# A nanobody against 7,8-dihydroneopterin aldolase

The binder covers a mostly helical surface of 7,8-dihydroneopterin aldolase from a Clostridiales bacterium, where charged side chains border a hydrophobic patch. All structures and binding effects here are predicted by computation, and none is measured.

Target: MDKIVLKNMRFRSFSGVLSEEKAEGQNFVVTLTLELKEIPGCRTDKLSDTVDYGKVFAMTKEYVEHTSCDLIEYMAENIIIRIMRCFSLVERITCEIQKPTAPIDGDFDYMSVIIGRTRQELEPVL

Starting nanobody: EVQLVESGGGLVQAGGSLRLSCVASGITLKNDSLAWYRQPPGNERDWVATIEGKVAVEADSVKGRFTVSRDNAKNTLYLQMNSLEPEDTATYYCWDLDKRIWGQGTLVTVSS

The two are predicted to dock like this:
Amino acid sequence: MDKIVLKNMRFRSFSGVLSEEKAEGQNFVVTLTLELKEIPGCRTDKLSDTVDYGKVFAMTKEYVEHTSCDLIEYMAENIIIRIMRCFSLVERITCEIQKPTAPIDGDFDYMSVIIGRTRQELEPVL
Amino acid sequence: EVQLVESGGGLVQAGGSLRLSCVASGITLKNDSLAWYRQPPGNERDWVATIEGKVAVEADSVKGRFTVSRDNAKNTLYLQMNSLEPEDTATYYCWDLDKRIWGQGTLVTVSS
């Protein structure tokens, strides 16, 4: 399958379990990998014949910046669902959300989740 | 009572325009994924457009002619239909994808 990648999109969100996270917010780094059986725009050179990654970026930004959820797993699942609803050419999405300032005592670069879903797995909620 | 109510349908000549409205009561549409579907006479319901936040995606058959939008303050989903063709004749339904609620439908008839 062909892939469209939105790599390391940076957004501020008031999501997290702790009250400080919800009050102060923090930065999240989101990577989306969209898998398509084919991209007709490869042959037609028309924006209408591909997944417009500008719209995907805008949708992700709007959701992440306006949500206040507890878990980044939940955030990733919802990003995937919302994109699947709008772009029928997409067969599978992998979403990584990194939390570089996770409130955990220790030395690390970031904590992250990686969630992958197919269109078939999500059918009941699409 | 929770319901979605479409309005704005009617008879229009080919090439004309209509604006459909879908007003929600008993629920809020804010943050919901919302869509328009249509059911041509004797056929299945077909997807027309979806709006997620302010980002809209339209079916290829209506792209460039139809525009979906929302006004959260009025709890209303809109469909602006331009350059109407006889093939657009259908009952149009609004659909809340998150709450899984259909509207009652509004009939659009496009005469040649």
């Amino acid at each position: 399958m062909d892939k469209i990648v939105l790599k390391n999109m940076r957004f501020r969100s008031f999501s997290g379990v702790l009250s400080e996270e919800k009050a102060e917010g923090q930065n999240f780094v989101v990577t989306l990998t969209l898998e398509l059986k084919e991209i007709p725009g490869c042959r037609t050179d028309k924006l209408s014949d591909t997944v417009d990654y500008g719209k995907v970026f805008a949708m992700t930004k709007e959701y992440v910046e306006h949500t206040s959820c507890d878990l980044i797993e939940y955030m990733a699942e919802n990003i995937i669902i919302r994109i699947m609803r709008c772009f029928s050419l997409v067969e599978r999405i992998t979403c990584e959300i990194q939390k570089p300032t996770a409130p955990i005592d220790g030395d690390f670069d970031y904590m992250s989740v990686i969630i992958g879903r197919t269109r078939q797995e999500l059918e009941p909620v699409l | 009572e929770v319901q979605l109510v479409e309005s704005g349908g009617g008879l229009v000549q080919a090439g004309g325009s209509l604006r459909l409205s879908c007003v929600a009561s008993g629920i809020t549409l804010k943050n919901d994924s919302l869509a328009w579907y249509r059911q041509p006479p004797g056929n299945e319901r077909d997807w027309v457009a979806t709006i997620e936040g302010k980002v809209a995606v339209e079916a290829d058959s209506v792209k460039g002619r139809f525009t979906v939008s929302r006004d959260n303050a009025k709890n209303t989903l809109y469909l602006q239909m331009n350059s109407l063709e006889p093939e657009d004749t259908a009952t149009y339904y609004c659909w809340d994808l998150d709450k899984r609620i259909w509207g009652q439908g509004t009939l659009v008839t496009v005469s040649s």

Numbering runs sequentially along each chain. Initially, the binder's CDR2 rests Val55 on target Ala58, Val57 on Cys86 and Phe87, and Thr50 on Cys86, while Glu52 forms a salt bridge with Arg82. In CDR3, Leu97 lies against target Arg85. Each round mutates the binder and is compared with the template, the best design so far.

## Round 1: E52F, A56T

With E52F and A56T in CDR2, the design ranks far lower and has no reliable pose. Phenylalanine cannot keep Glu52's salt bridge to target Arg82, a plausible cost, though Thr56 may contribute.

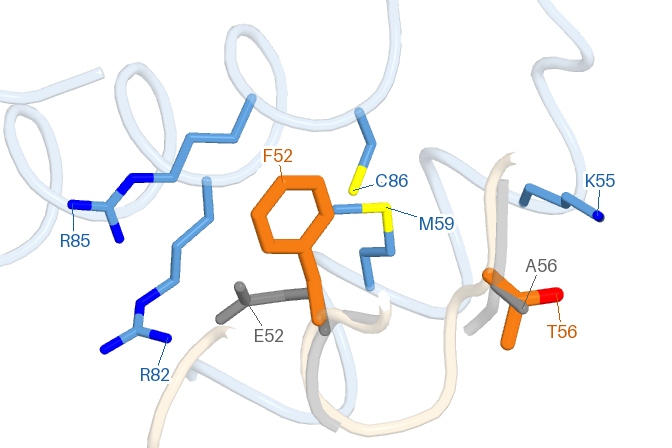
E52F and A56T overlaid on the template's pose near target Lys55, Met59 and Arg82, with old side chains gray, new ones orange and target residues blue. Here and below, any dashes link polar atoms that lie close in one sampled model; the text goes by what most predictions agree on, which may be fewer bonds.

## Round 2: A56V, D98N

A56V and D98N together rank lower. Val56 retains the backbone hydrogen bond to target Lys55, and Asn98 in CDR3 gains a hydrogen bond to Arg82 where aspartate had no stable partner. These contacts leave the drop unexplained.

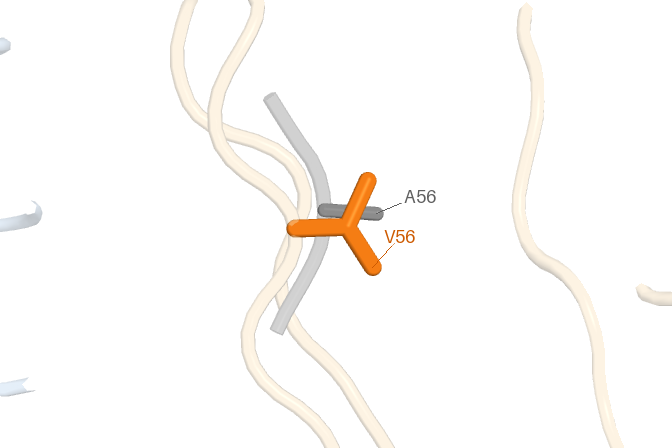
A56V, with the old binder overlaid on the new pose.

## Round 3: G53R, A56S

The pair G53R and A56S ranks higher and becomes the template. Gly53 only grazed target Glu62, whereas arginine forms a salt bridge with it and packs against both Glu62 and His66. Ser56 keeps the backbone bond to Lys55. Binder Lys54 now also meets Glu62, and Leu97 adds a backbone hydrogen bond to Arg85. Filling the space at 53 probably helps, though neither mutation is tested alone.

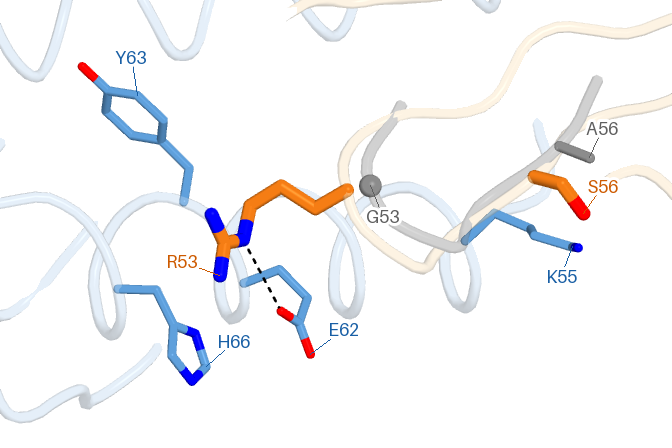
G53R and A56S with target Lys55, Glu62, Tyr63 and His66.

## Round 4: D98E, R100I

Combining D98E and R100I in CDR3 ranks far lower. The template's Asp98 pairs with target Arg85, but the longer glutamate pairs with Arg82 instead. Ile100 loses arginine's faint contact with the target's C-terminal tail, and hydrogen bonds from binder Ser33 and Leu97 to Arg85 disappear. Either mutation could have unsettled the loop.

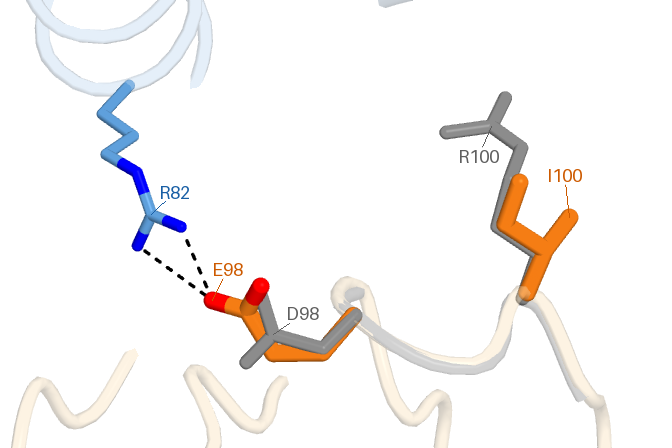
D98E and R100I near target Arg82, with the old binder overlaid on the new pose.

## Round 5: V57L

V57L alone ranks far lower. Valine sits on target Cys86 and Phe87; leucine keeps Phe87 but trades Cys86 for Lys55 and Met59. Binder Ser33 and Leu97 again lose their hydrogen bonds to Arg85. Both side chains are hydrophobic, so shape seems to matter, with the longer one perhaps shifting the binder.

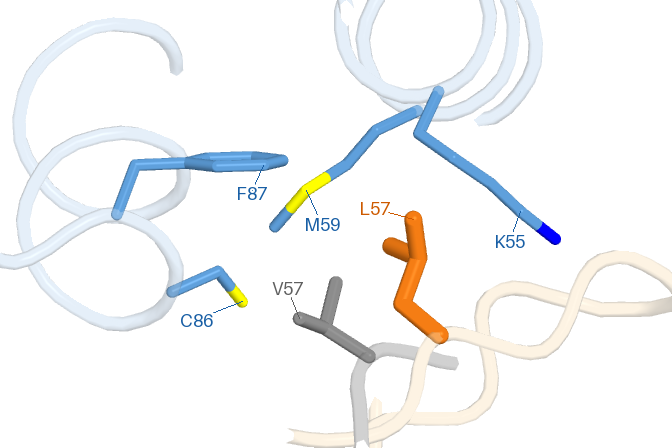
V57L with target Lys55, Met59, Cys86 and Phe87.

## Round 6: N31S, R53K

The variant with N31S and R53K ranks far lower, without a dependable pose. Asn31 in CDR1 only brushed target Arg82, and lysine preserves the charge that Arg53 offered Glu62. The earlier contacts do not explain why such conservative changes cost so much.

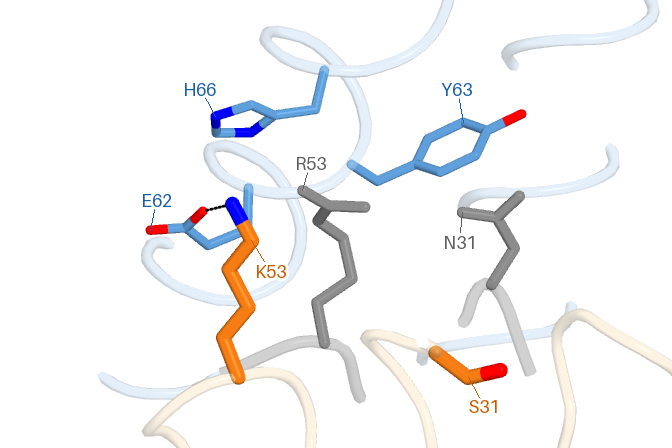
R53K and N31S, with target Glu62, Tyr63 and His66.

## Round 7: V55E, R100K

V55E with R100K ranks far lower and cannot be placed reliably. Val55 covered target Ala58 and Met59, a nonpolar surface likely to suit a carboxylate poorly. Lys100 also replaces the arginine beside the tail, so the cause remains open.

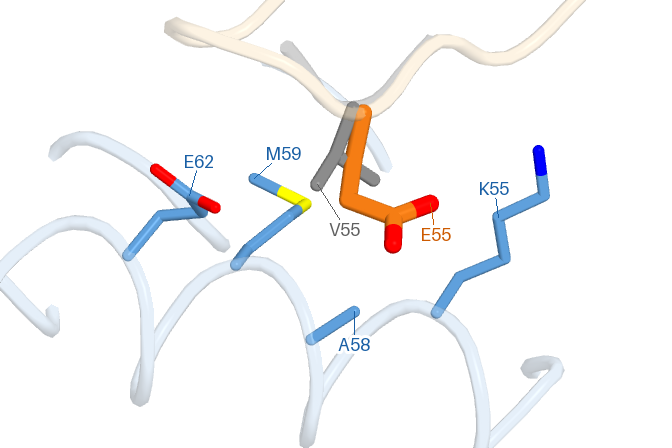
V55E overlaid on the template's pose, with target Lys55, Ala58, Met59 and Glu62.

## Round 8: V57N, L97E, D98P

Together, V57N, L97E and D98P rank far lower, and no convincing complex emerges. Polar groups replace the hydrocarbon that lay on target Cys86, Phe87 and Arg85, while proline removes the acid paired with Arg85 and constrains CDR3. Any of these could be responsible.

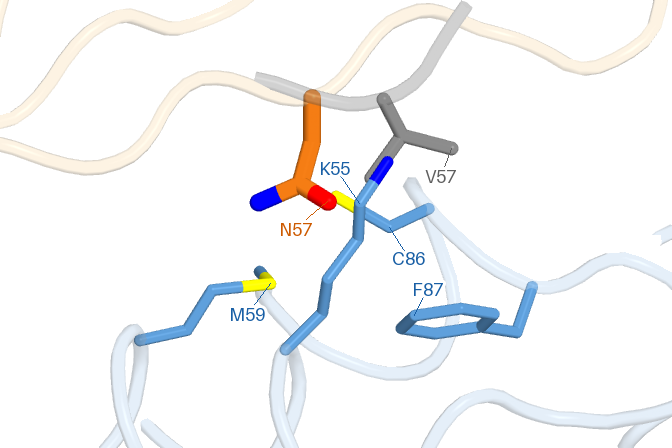
V57N with target Lys55, Met59, Cys86 and Phe87.

## Round 9: R53T

R53T ranks about level with the template, which stays. Threonine still packs against target Glu62 but gives up the salt bridge and the His66 contact. Binder Val55 gains contact with Lys55, and Ser33 loses a hydrogen bond to Arg82. Positive charge at 53 appears dispensable.

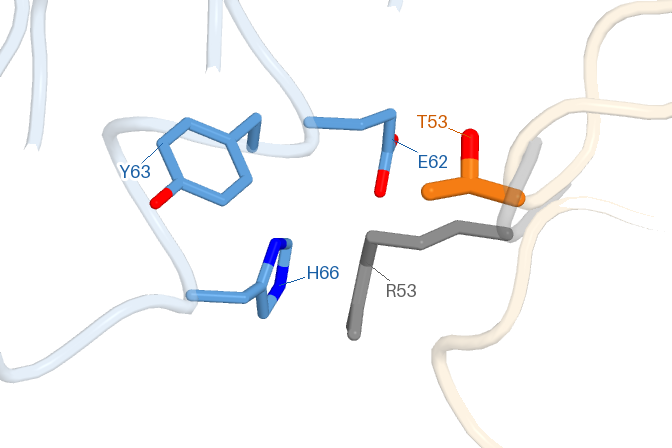
R53T with target Glu62, Tyr63 and His66.

## Round 10: V55Y, S56Q, V57W

Introducing V55Y, S56Q and V57W gives a design that ranks far lower, its pose uncertain. The original compact residues lay along target Lys55, Ala58, Met59, Cys86 and Phe87. Their larger replacements may crowd this closely fitted stretch.

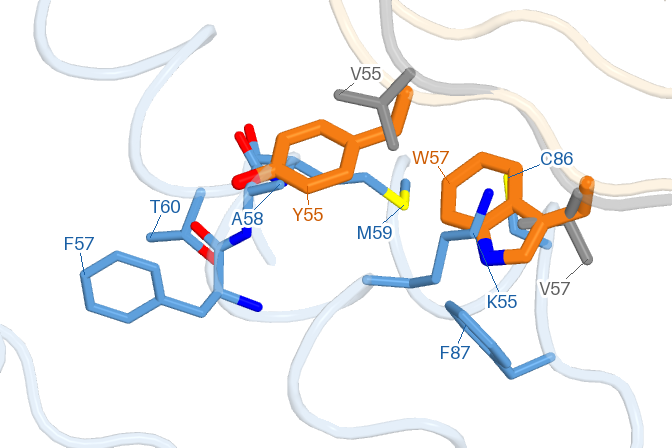
V57W and V55Y overlaid on the template's pose, with target Ala58, Met59, Cys86 and Phe87.

## Round 11: R100E

On its own, R100E ranks far lower. Arginine lightly touched target Pro124, Val125 and Leu126, while glutamate finds no lasting partner. Binder Glu52 loses its packing on Met59 and Arg82, and Ser33 its bond to Arg85; new contacts with Met59, His66 and Cys86 do not compensate. Arg100 seems to matter more than its light touch suggests, perhaps by helping to position the binder.

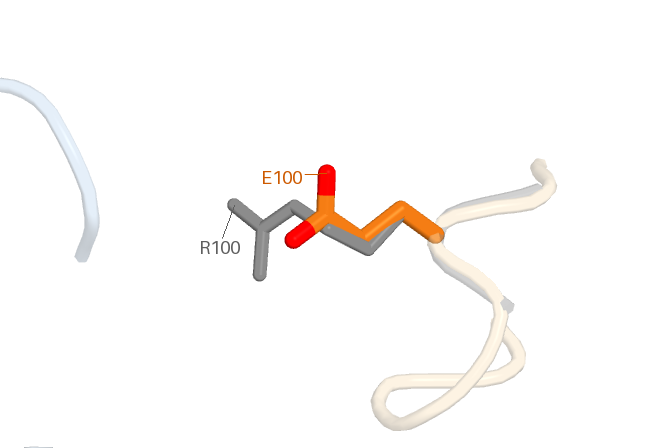
R100E, with the old binder overlaid on the new pose.

## Round 12: R53Y, K54Y, L97F

R53Y, K54Y and L97F rank higher as a set, and all carry forward. Tyr53 packs on target Glu62 and Tyr63, giving up the salt bridge and His66. Tyr54 loses lysine's contact with Glu62. Phe97 stays on Arg85, without the backbone bond, and extends to Leu126. Binder Arg100 now packs on Val125 and hydrogen-bonds to its backbone. Broader packing and a better-held tail may explain the gain, which cannot be assigned to one mutation.

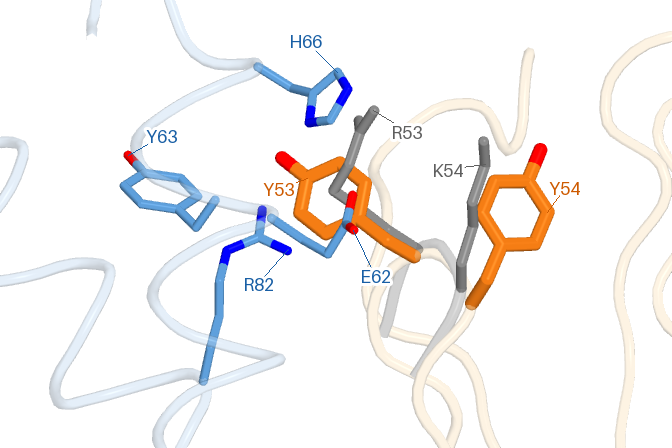
R53Y and K54Y with target Glu62, Tyr63, His66 and Arg82.

## Round 13: E52Q, V55F

E52Q plus V55F ranks far lower, with no trustworthy pose. Glutamine keeps the shape that fitted against target Met59, Arg82 and Cys86 but lacks the charge for the Arg82 salt bridge. Phenylalanine adds bulk where valine met Lys55, Ala58 and Met59. Either could disrupt the fit.

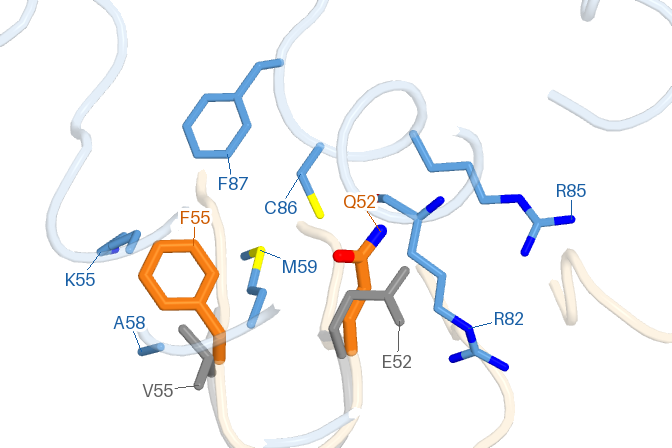
E52Q and V55F overlaid on the template's pose, with target Ala58, Met59, Arg82 and Cys86.

## Round 14: Y53M

The single mutation Y53M ranks higher and gives the next template. Methionine packs on target Glu62 and Tyr63 just as tyrosine did, so the contacts do not explain the gain. Its flexible chain may simply fit more easily.

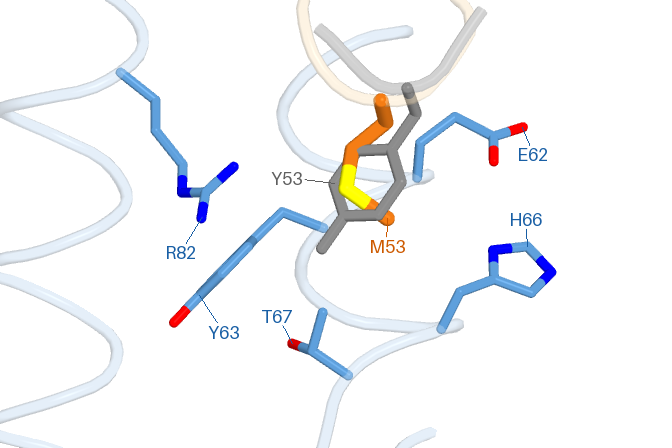
Y53M with target Glu62, Tyr63, His66 and Thr67.

## Round 15: V55I, D98S

V55I and D98S leave the ranking essentially unchanged, and neither is kept. Isoleucine retains valine's partners and adds target Glu62, while binder Asn31 gains contact with Thr67. Ser98 only grazes Arg85, losing the salt bridge. Either that bridge is expendable or the extra packing offsets its loss.

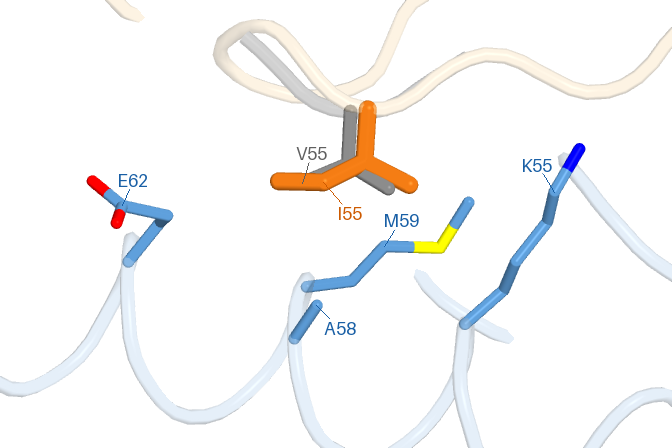
V55I with target Lys55, Ala58, Met59 and Glu62.

## Round 16: D98I, R100I

With D98I and R100I, the design ranks far lower and has no settled pose. Isoleucine side chains can supply neither Asp98's salt bridge to target Arg85 nor Arg100's hydrogen bonds to the backbone of Pro124 and Val125. Losing both may leave CDR3 poorly anchored.

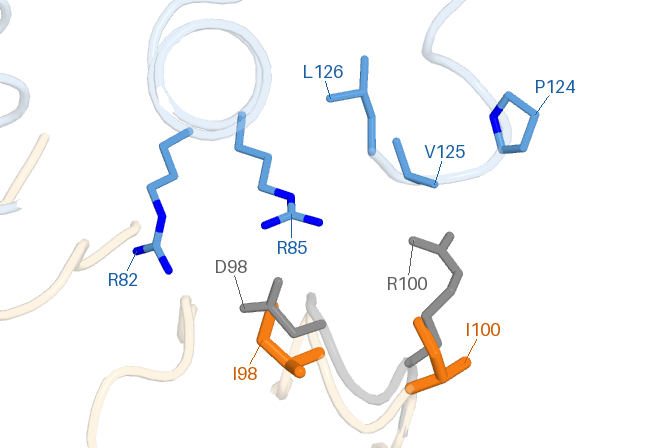
R100I and D98I with target Arg85, Pro124, Val125 and Leu126.

## Round 17: R100L

R100L by itself ranks lower. Leucine removes a positive charge near target Arg85, but it loses the hydrogen bonds to the tail and the packing on Val125, merely skimming Pro124. Arginine's reach and hydrogen bonding apparently outweigh any repulsion.

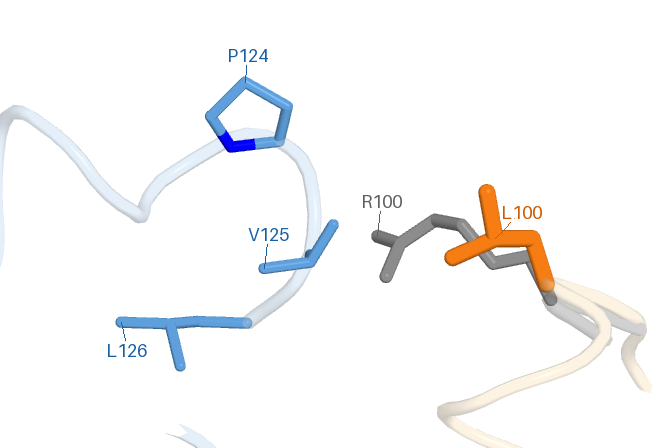
R100L with target Pro124, Val125 and Leu126.

## The final design

The best design comes from round 14 and carries G53M, K54Y, A56S and L97F. It ranks far higher than the start, with a confidently predicted interface.

Final nanobody: EVQLVESGGGLVQAGGSLRLSCVASGITLKNDSLAWYRQPPGNERDWVATIEMYVSVEADSVKGRFTVSRDNAKNTLYLQMNSLEPEDTATYYCWDFDKRIWGQGTLVTVSS

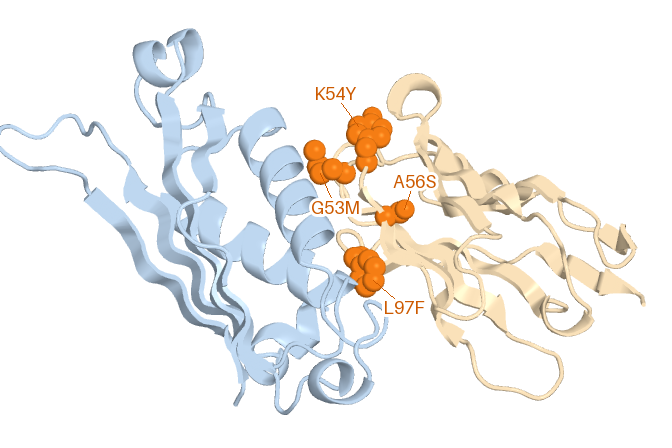
The final complex, with the target pale blue, the binder pale orange and side chains that differ from the start as orange spheres.

## What this target wants

In CDR2, the predictions favor compact hydrophobic residues: valine at 57 on target Cys86 and Phe87, and valine or perhaps isoleucine at 55 on Ala58 and Met59. Between them, Ser56 bonds to Lys55 through its backbone. Glu52 supplies an acid for Arg82, and position 53 needs no charge, with methionine packing well on Glu62 and Tyr63.

In CDR3, they favor phenylalanine at 97 across target Arg85 and Leu126, and arginine at 100 to hydrogen-bond with the tail's backbone. Asp98 pairs with Arg85, though serine is tolerated alongside V55I. From CDR1, Asn31 and Ser33 add hydrogen bonds to Arg82 and Arg85, respectively.

The clearest changes to avoid are leucine at 57 and glutamate or leucine at 100, each unfavorable alone. Replacing Glu52, or putting aromatic or polar groups at 55 or 57, also looks risky, although those changes appear only in combinations.